The target was an MmcQ/YjbR family DNA-binding protein from Brevundimonas sp.

Target sequence: MTRDQMFACALEQPGAEDSTLHGGRCVRVRGHWIVNDSREPDALALALDHATVAFLMETEPAAYFQTPHFHGWPAVLVRYGVADPGRLREQIEKAWARRATKAQRRARGMD

Starting antibody Fv, with residues marked VH or VL and numbered sequentially along each chain: VH: QVQLVESGGGSVQPGRSLRLSCEASGFTLGKHGMHWVRQPPGKGLEWVSSIFKRGGVTAYADSVKGRFTISRDNARNSLYLQMNSLRLEDTAFYYCAKLLVSSRREEDDNDYWGQGTLVTVSS VL: QSVLTQPPSASGTPGQRVTISCSGSSSISRYFEAYWYQQLPGTAPKLLIYRNDKRPSGVPDRFSGSRSGTSASLAISGLRSEDEADYYCAAFDYRGNFGAVFGTGTKVTVL

Folding the sequences together gives this model.
């Protein structure tokens, strides 16, 4: 997936809003960023949880990584055009679900 | 060459505790996600718990969450499962494993499994 | 909770081809990758197939895997008496608690 495809995927989610963070583009859900431009020229930041981040970096290390800036944070960097598109779409949906309302998650069967 | 050897199984009454150990040789345990998988006699395989390489992050099956604790000691190249408040349904062979299901590294092309250790919970 | 469903049994005569299906429940990832295990009586599981269709070193090419839609399949061609065993599919559950999920198991009998 390209940068634009990743932002489009995030914005397809209910309640997702196009926004900015520190001069970069981000997508927010209920005020919390879920996808954000990074300092890395070829990657976006994705807000998840520690277990998911560890799993993605162990299972797709070419696509998912952290820099020291993200050490201790439940966020992962995703390289453009490298990650498996199906798995990545599912992780963007998961990032949304972590910030969505209970009703929104139930409507998707994700509660 | 690669070997995983479980120990610490036995027979106990419900509500008691056991600690399982798994000793690895022929590879560095701390460089991999490690797993416990159980199998009740004559029944199917059930994942129990995982410990990930990064940050010591852990995951548990709902059936054991709050009762079991996975840990490792990299200096001893060993994995552990502390099992508290044991129930009849915890009766199973317990396997220590390195599973490819958690890896897409191209150099990883096989699992490692121990022989299993039997835990029997009966009154 | 995530479930991988298999037929409880399958059978064939020596030399035949036997196939085993593996179907994910609605809570399993629609992008899951299938893994297959053989378990001989009294032994630990042995990995036969990983990432849908790949064989570990030492697994004969008469074992093959495939995936279509939300289902996976293991095929055993040239069936032999030593293939009489239990067979499990497996996948990783991205939507649940980040654990492996094992199928319900299939007993293969060689007649």
């Amino acid at each position: 997936m390209t940068r634009d495809q990743m932002f489009a995927c995030a914005l397809e989610q209910p309640g997702a809003e196009d926004s900015t963070l520190h001069g970069g583009r981000c997508v927010r859900v209920r005020g919390h960023w879920i996808v954000n431009d990074s300092r890395e020229p070829d990657a976006l930041a994705l807000a998840l949880d520690h277990a998911t981040v560890a799993f993605l970096m162990e299972t797709e290390p070419a696509a998912y990584f952290q820099t020291p800036h993200f050490h201790g944070w439940p966020a992962v960097l995703v390289r453009y055009g490298v990650a498996d598109p199906g798995r990545l779409r599912e992780q963007i949906e998961k990032a949304w679900a972590r910030r969505a309302t209970k009703a929104q998650r139930r409507a998707r069967g994700m509660d | 060459q690669v070997q995983l050897v479980e120990s610490g199984g036995g027979s106990v009454q419900p509500g008691r505790s056991l600690r399982l150990s798994c000793e690895a040789s022929g590879f560095t345990l701390g460089k991999h996600g490690m797993h416990w998988v159980r199998q009740p006699p004559g029944k199917g395989l059930e994942w129990v718990s995982s410990i990930f390489k990064r940050g010591g992050v852990t995951a548990y099956a709902d059936s054991v969450k709050g009762r079991f604790t996975i840990s490792r000691d990299n200096a001893r190249n060993s994995l552990y499962l502390q099992m508290n408040s044991l129930r009849l349904e915890d009766t199973a062979f317990y396997y220590c494993a390195k599973l490819l299901v958690s890896s897409r590294r191209e150099e990883d092309d096989n699992d490692y499994w121990g022989q299993g250790t039997l835990v029997t919970v009966s009154s | 909770q995530s479930v991988l469903t298999q037929p409880p049994s399958a059978s064939g005569t020596p030399g035949q081809r036997v196939t085993i299906s593996c179907s994910g429940s609605s809570s399993i990832s629609r992008y899951f990758e299938a893994y297959w295990y053989q378990q001989l009586p009294g032994t630990a599981p042995k990995l036969l197939i990983y990432r849908n269709d790949k064989r570990p070193s030492g697994v004969p090419d008469r074992f093959s895997g495939s995936r279509s839609g939300t289902s996976a399949s293991l095929a055993i061609s040239g069936l032999r008496s030593e293939d009489e065993a239990d067979y499990y599919c497996a996948a990783f559950d991205y939507r649940g608690n980040f654990g492996a999920v094992f199928g319900t198991g299939t007993k293969v009998t060689v007649l």

All structures and binding outcomes described here were computed, not measured.

The first variant combined VH F52Y and VL Y31Q. VH Phe52 had rested against target Ala54, Phe55 and Glu58, and VL Tyr31 against target Gly86 and Glu90. It ranked lower than the starting design, which remained the reference. No reliable pose emerged, so the effects of the added hydroxyl and the lost ring could not be traced.

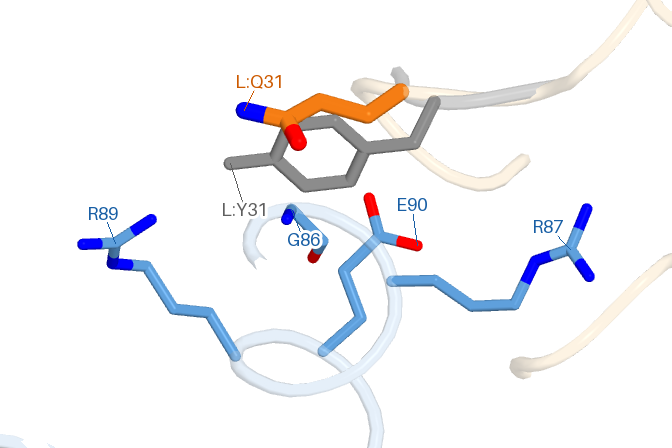
VL Y31Q near target Gly86, Arg87 and Glu90, with the old side chain in gray, the new one in orange and target residues in blue. Only one of the repeated predictions is pictured each time, with dashes for its possible hydrogen bonds; the description keeps to bonds found in a majority of the models.

Next came VH R105A and VL F98V. VH Arg105 had only grazed target Glu58, Thr59 and Pro61, while VL Phe98 lay against Ala51, Thr52 and Lys94. This variant was predicted to bind far better and became the reference. VH Ala105 made no lasting contact, and VL Val98 settled against target Thr52 and Phe55. Target Thr59 exchanged its contact with VH Arg104 for packing with VH Val101 and backbone hydrogen bonding with VH Ser103. VH Arg104 also no longer sat near target Arg87. Less charge repulsion and a better fit of the compact valine may both have helped, but neither mutation was tested alone.

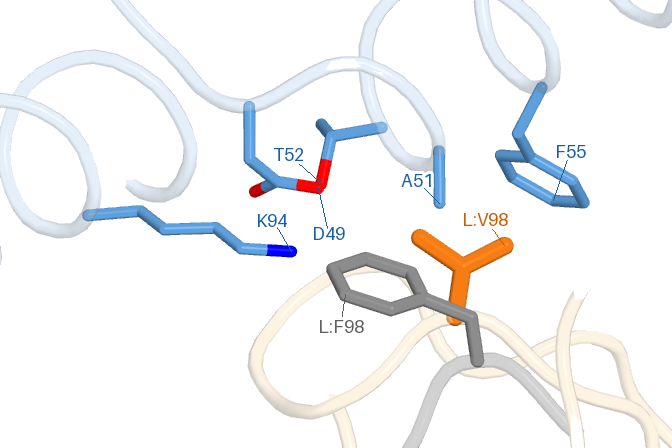
VL F98V with target Ala51, Thr52, Phe55 and Lys94.

VH K53P was paired with VL R95S. VH Lys53 had packed against target Glu58 and hydrogen-bonded to it through the backbone, whereas VL Arg95 brushed Lys94, Arg108 and Met110. The pair was expected to reduce affinity sharply and was dropped. The complex could not be placed with confidence, but proline lacks a backbone amide hydrogen and may have broken the bond to Glu58.

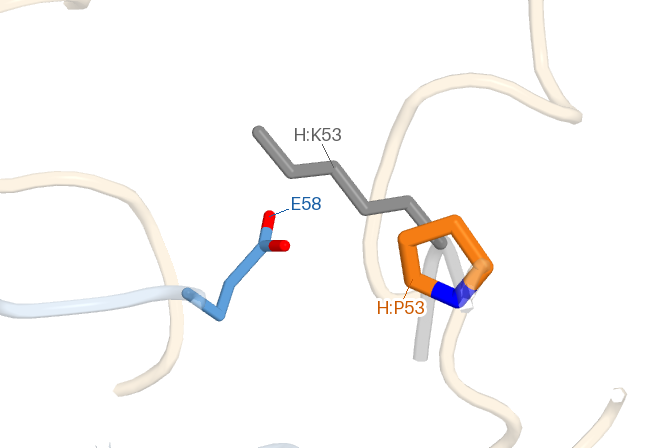
VH K53P beside target Glu58.

VH F52V and VH S103H changed the ring lying on target Ala54 and Phe55 and the serine bonded to the backbone of target Thr59. The variant ranked far below the reference and had no dependable pose. Valine may have been too short to cover the ring's patch, or histidine too bulky for the serine's place.

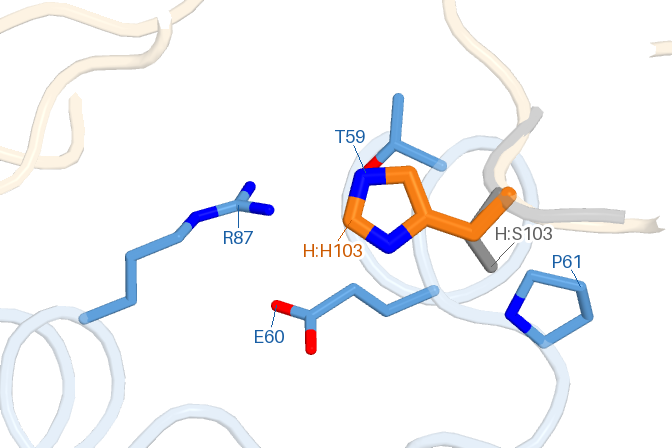
VH S103H near target Thr59, Glu60, Pro61 and Arg87.

Another variant joined VH S103G, at the same serine beside target Thr59, with VL R95N, at the arginine skimming target Lys94, Arg108 and Met110. It was predicted to bind worse and was set aside. VH Gly103 kept only a faint contact with Thr59, and VL Asn95 hardly engaged the target. VH Gly33 also lost its backbone bond to target Glu58, and VH Arg104 its packing against Pro61 and Ala62. A more flexible CDR-H3 could have loosened this region.

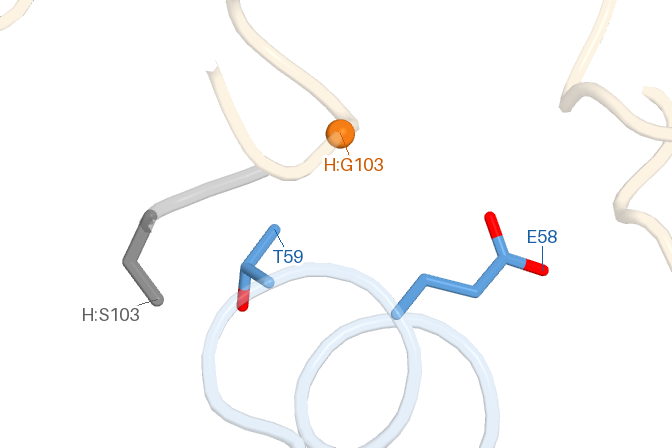
VH S103G near target Glu58 and Thr59, with the old binder laid onto the new pose.

VL E33W and VL Y94Q replaced a glutamate salt-bridged to target Arg87 and a tyrosine resting against target Phe55 and Arg87. The modelled interface improved, and this variant became the reference. VL Trp33 lay against target Glu60 and Arg87, and VL Gln94 made a backbone hydrogen bond to Lys94. New salt bridges joined VL Asp93 to target Arg87 and VL Arg95 to target Glu93, while VH Val57 reached His50. Arg87 thus gained an aromatic neighbor and still had an acidic partner, which may explain the pair's benefit.

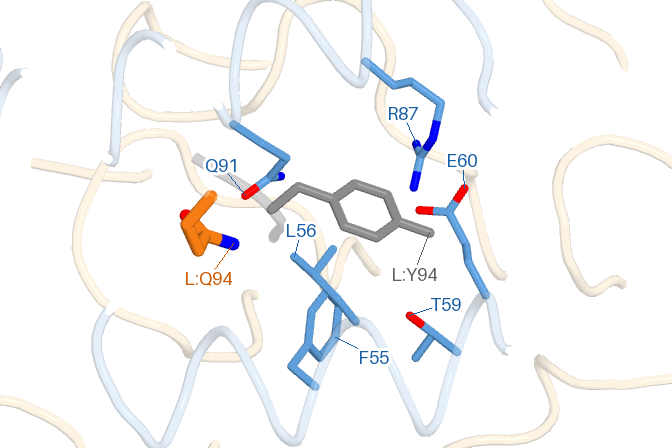
VL Y94Q with target Phe55, Thr59, Glu60 and Arg87.

VL Y31R and VL R51Q followed. VL Tyr31 had covered target Gly86, Arg87 and Glu90, with a backbone bond to Arg87, and VL Arg51 had no stable target contact. The variant ranked far lower and was discarded. VL Arg31 kept the Gly86 and Arg87 contacts and added a salt bridge to target Asp84, but no longer packed against Glu90. VL Gln51 scarcely reached target Thr59. The salt bridge may have been a poor trade for the ring's packing, though an indirect cost of VL R51Q was also possible.

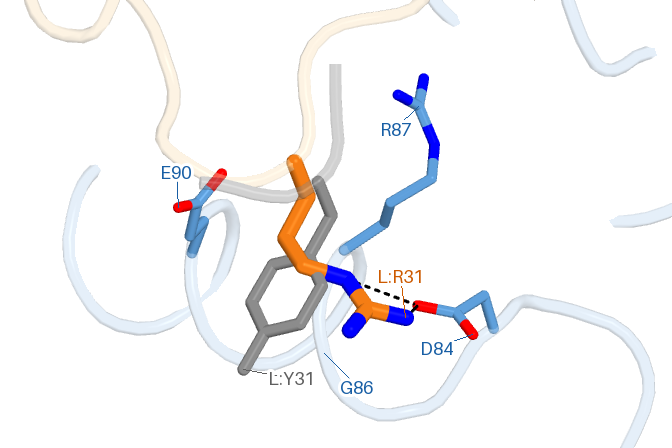
VL Y31R among target Asp84, Gly86, Arg87 and Glu90.

VL R30L and VL F92D altered an arginine whose backbone bonded to target Glu90 and a phenylalanine that met target Phe55. Predicted binding was much worse, and the reference stood. With no trustworthy pose the cause was uncertain, but burying a charged aspartate against the nonpolar Phe55 would probably be costly.

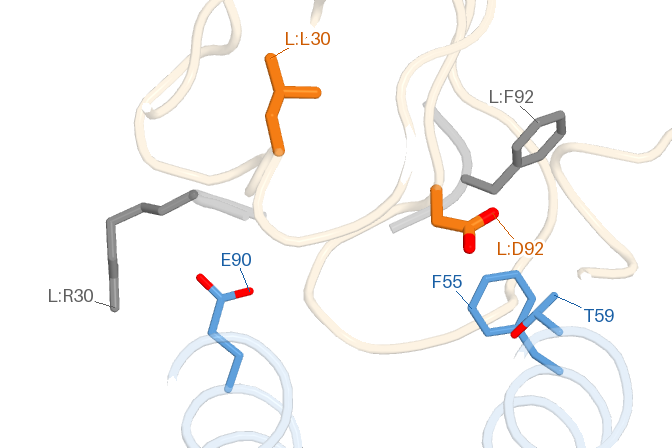
VL R30L and VL F92D near target Phe55, Thr59 and Glu90, with the variant laid onto the earlier design's pose.

VH L100F came with VL F32N. VH Leu100 had made no persistent target contact, and VL Phe32 only a glancing one with target Arg87. The modelled interface deteriorated markedly, so neither was kept. VH Phe100 reached target Phe55 and some other contacts formed, but VL Ser29 and VL Arg30 lost their hydrogen bonds to target Glu90, and VH Val57 left Ala51. The original residues may have supported the loops' shapes despite touching the target so little.

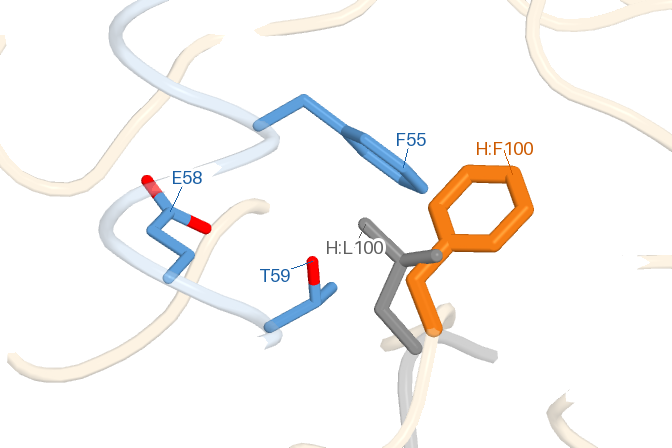
VH L100F beside target Phe55, Glu58 and Thr59.

VL R30N was tried with VL R95Y. VL Arg30 had bonded to target Glu90 through its backbone, and VL Arg95 had leaned on Glu90 while pairing with Glu93. The mutations were expected to reduce affinity greatly and were not retained. VL Asn30 preserved the backbone bond, and VL Tyr95 packed against target Glu90 and Met110. However, the Glu93 salt bridge disappeared, as did the backbone bond from VL Tyr31 to target Arg87. Removing two positive charges beside this acidic stretch of helix was a plausible cause.

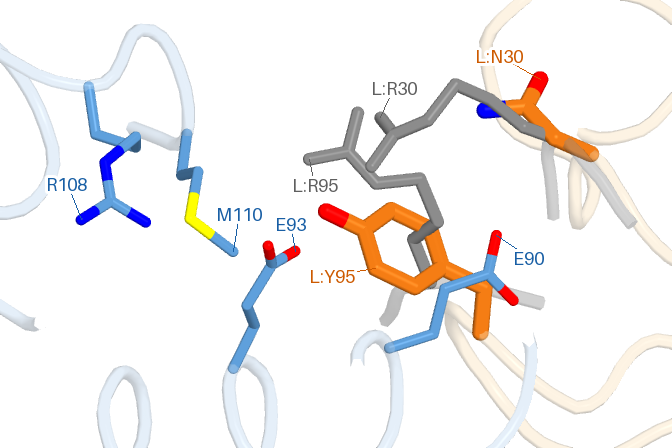
VL R95Y and VL R30N with target Glu90, Glu93, Arg108 and Met110.

VH G33H and VH R54Y replaced a glycine with a backbone bond to target Glu58 and an arginine that lay on target Met57 and hydrogen-bonded to His71. The variant ranked far lower, leaving the reference unchanged. Its pose was too uncertain to interpret, although histidine could have crowded the close approach that glycine allowed.

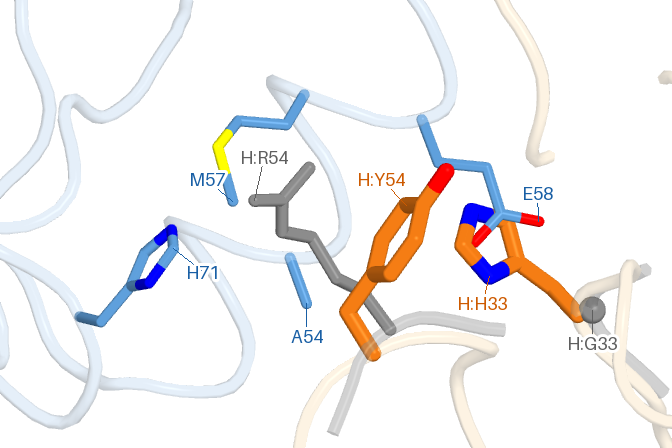
VH R54Y and VH G33H near target Met57, Glu58 and His71, with the variant laid onto the earlier design's pose.

VH R54Y, again replacing the partner of target Met57 and His71, was then combined with VL S29V, at a serine hydrogen-bonded to target Glu90. This variant was predicted to bind far worse than the reference. VH Tyr54 packed against Met57 and Glu58 without bonding to His71, and VL Val29 had no consistent contact. The VL Arg30 bond to Glu90 and the salt bridges of VL Asp93 and VL Arg95 were lost too. New packing apparently could not make up for these polar losses on both chains.

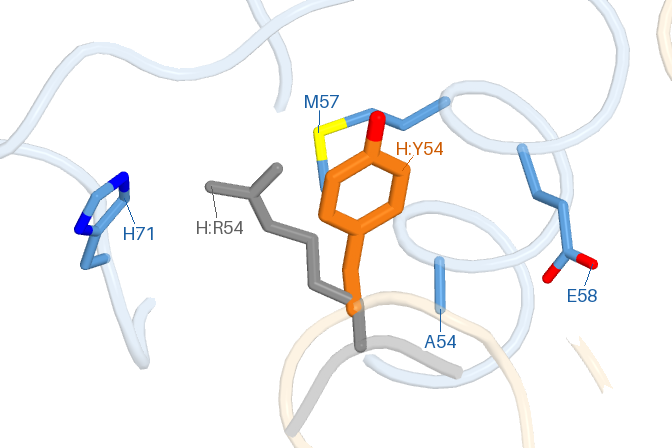
VH R54Y with target Ala54, Met57, Glu58 and His71.

VH L100R and VL R95K changed a leucine without a regular target partner and the arginine engaging target Glu90 and Glu93. The modelled interface deteriorated, and the reference was kept. VH Arg100 found no steady partner either, while VL Lys95 merely brushed target Glu90, Lys94 and Met110. Lysine kept the charge but not the salt bridge, suggesting that arginine's reach and geometry mattered, although the new VH charge may have contributed.

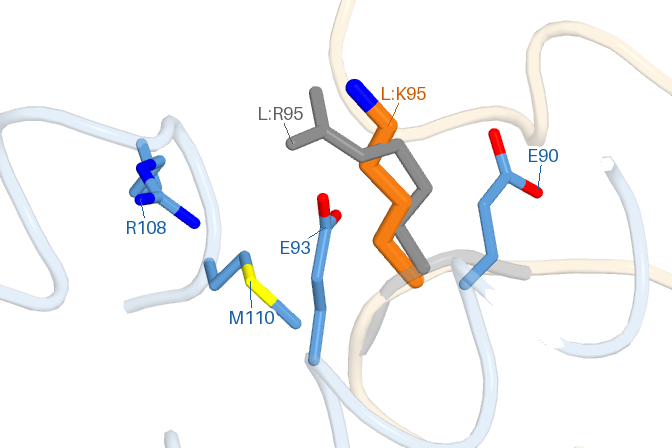
VL R95K near target Glu90, Glu93, Arg108 and Met110.

VH F52L was combined with VL V98W. VH Phe52 had contacted target Ala54 and Phe55, and VL Val98 had contacted Ala51, Thr52 and Phe55. The variant ranked far lower and was not adopted. VH Leu52 packed against target Ala51 instead, while VL Trp98 kept the valine's partners and added a backbone bond to Thr52. Losing the ring over Ala54 and Phe55, or restoring bulk at VL position 98, may have outweighed the contacts gained.

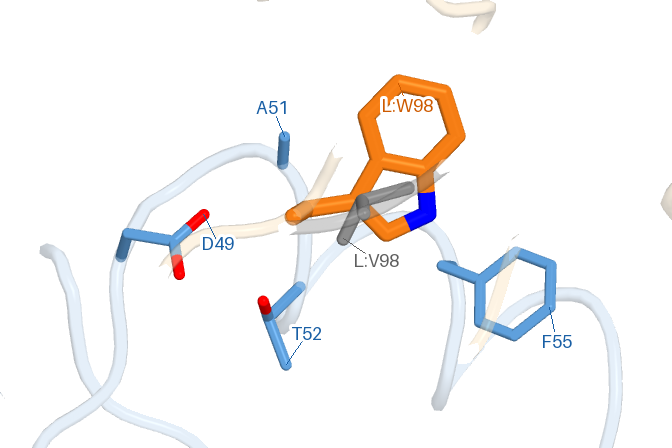
VL V98W with target Asp49, Ala51, Thr52 and Phe55.

The best design overall carried VH R105A with VL E33W, Y94Q and F98V. It ranked far higher than the start, and its interface was modelled with confidence.

Final sequence: VH: QVQLVESGGGSVQPGRSLRLSCEASGFTLGKHGMHWVRQPPGKGLEWVSSIFKRGGVTAYADSVKGRFTISRDNARNSLYLQMNSLRLEDTAFYYCAKLLVSSRAEEDDNDYWGQGTLVTVSS VL: QSVLTQPPSASGTPGQRVTISCSGSSSISRYFWAYWYQQLPGTAPKLLIYRNDKRPSGVPDRFSGSRSGTSASLAISGLRSEDEADYYCAAFDQRGNVGAVFGTGTKVTVL

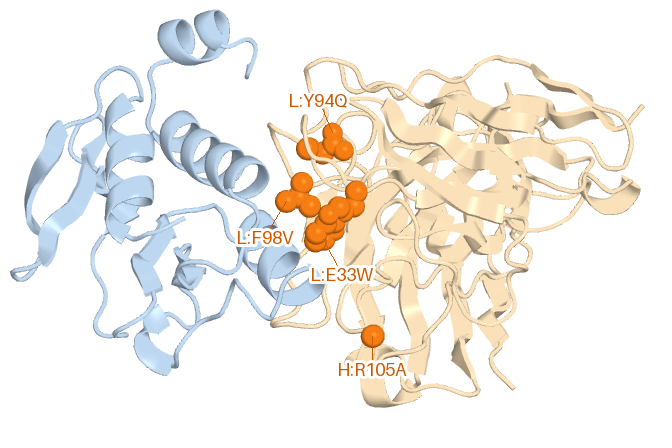
The whole final complex, with the target in pale blue, the binder in pale orange and side chains that differ from the start as orange spheres.

Because mutations always came in pairs, the preferences at single positions remained inferences. On the target helix running from His50 to Thr59, the predictions favored nonpolar cover: aromatic rings at VH Phe52 and VL Phe92 and a compact VL Val98 around target Phe55, with VH Val57 alongside. They also favored backbone bonds from VH Gly33 and VH Lys53 to target Glu58, and the long, polar VH Arg54 spanning Met57 and His71.

On the helix running from target Gly86 to Lys94, the predictions favored surrounding Arg87 with the rings of VL Tyr31 and VL Trp33 and the acid of VL Asp93. Target Glu90 was best served by hydrogen bonds from VL Ser29 and the VL Arg30 backbone, Glu93 by VL Arg95, and Lys94 by a backbone bond with VL Gln94.

The models argued against proline or added bulk at the backbone contacts with Glu58, charge against Phe55, large rings at VL position 98, and replacing VH Ser103 or the arginines facing the acidic patch. Residues with little target contact were not automatically free to change: VH Arg105 was replaced in a much higher-ranked variant, but those altering VH Leu100, VL Phe32 or VL Arg51 all ranked lower.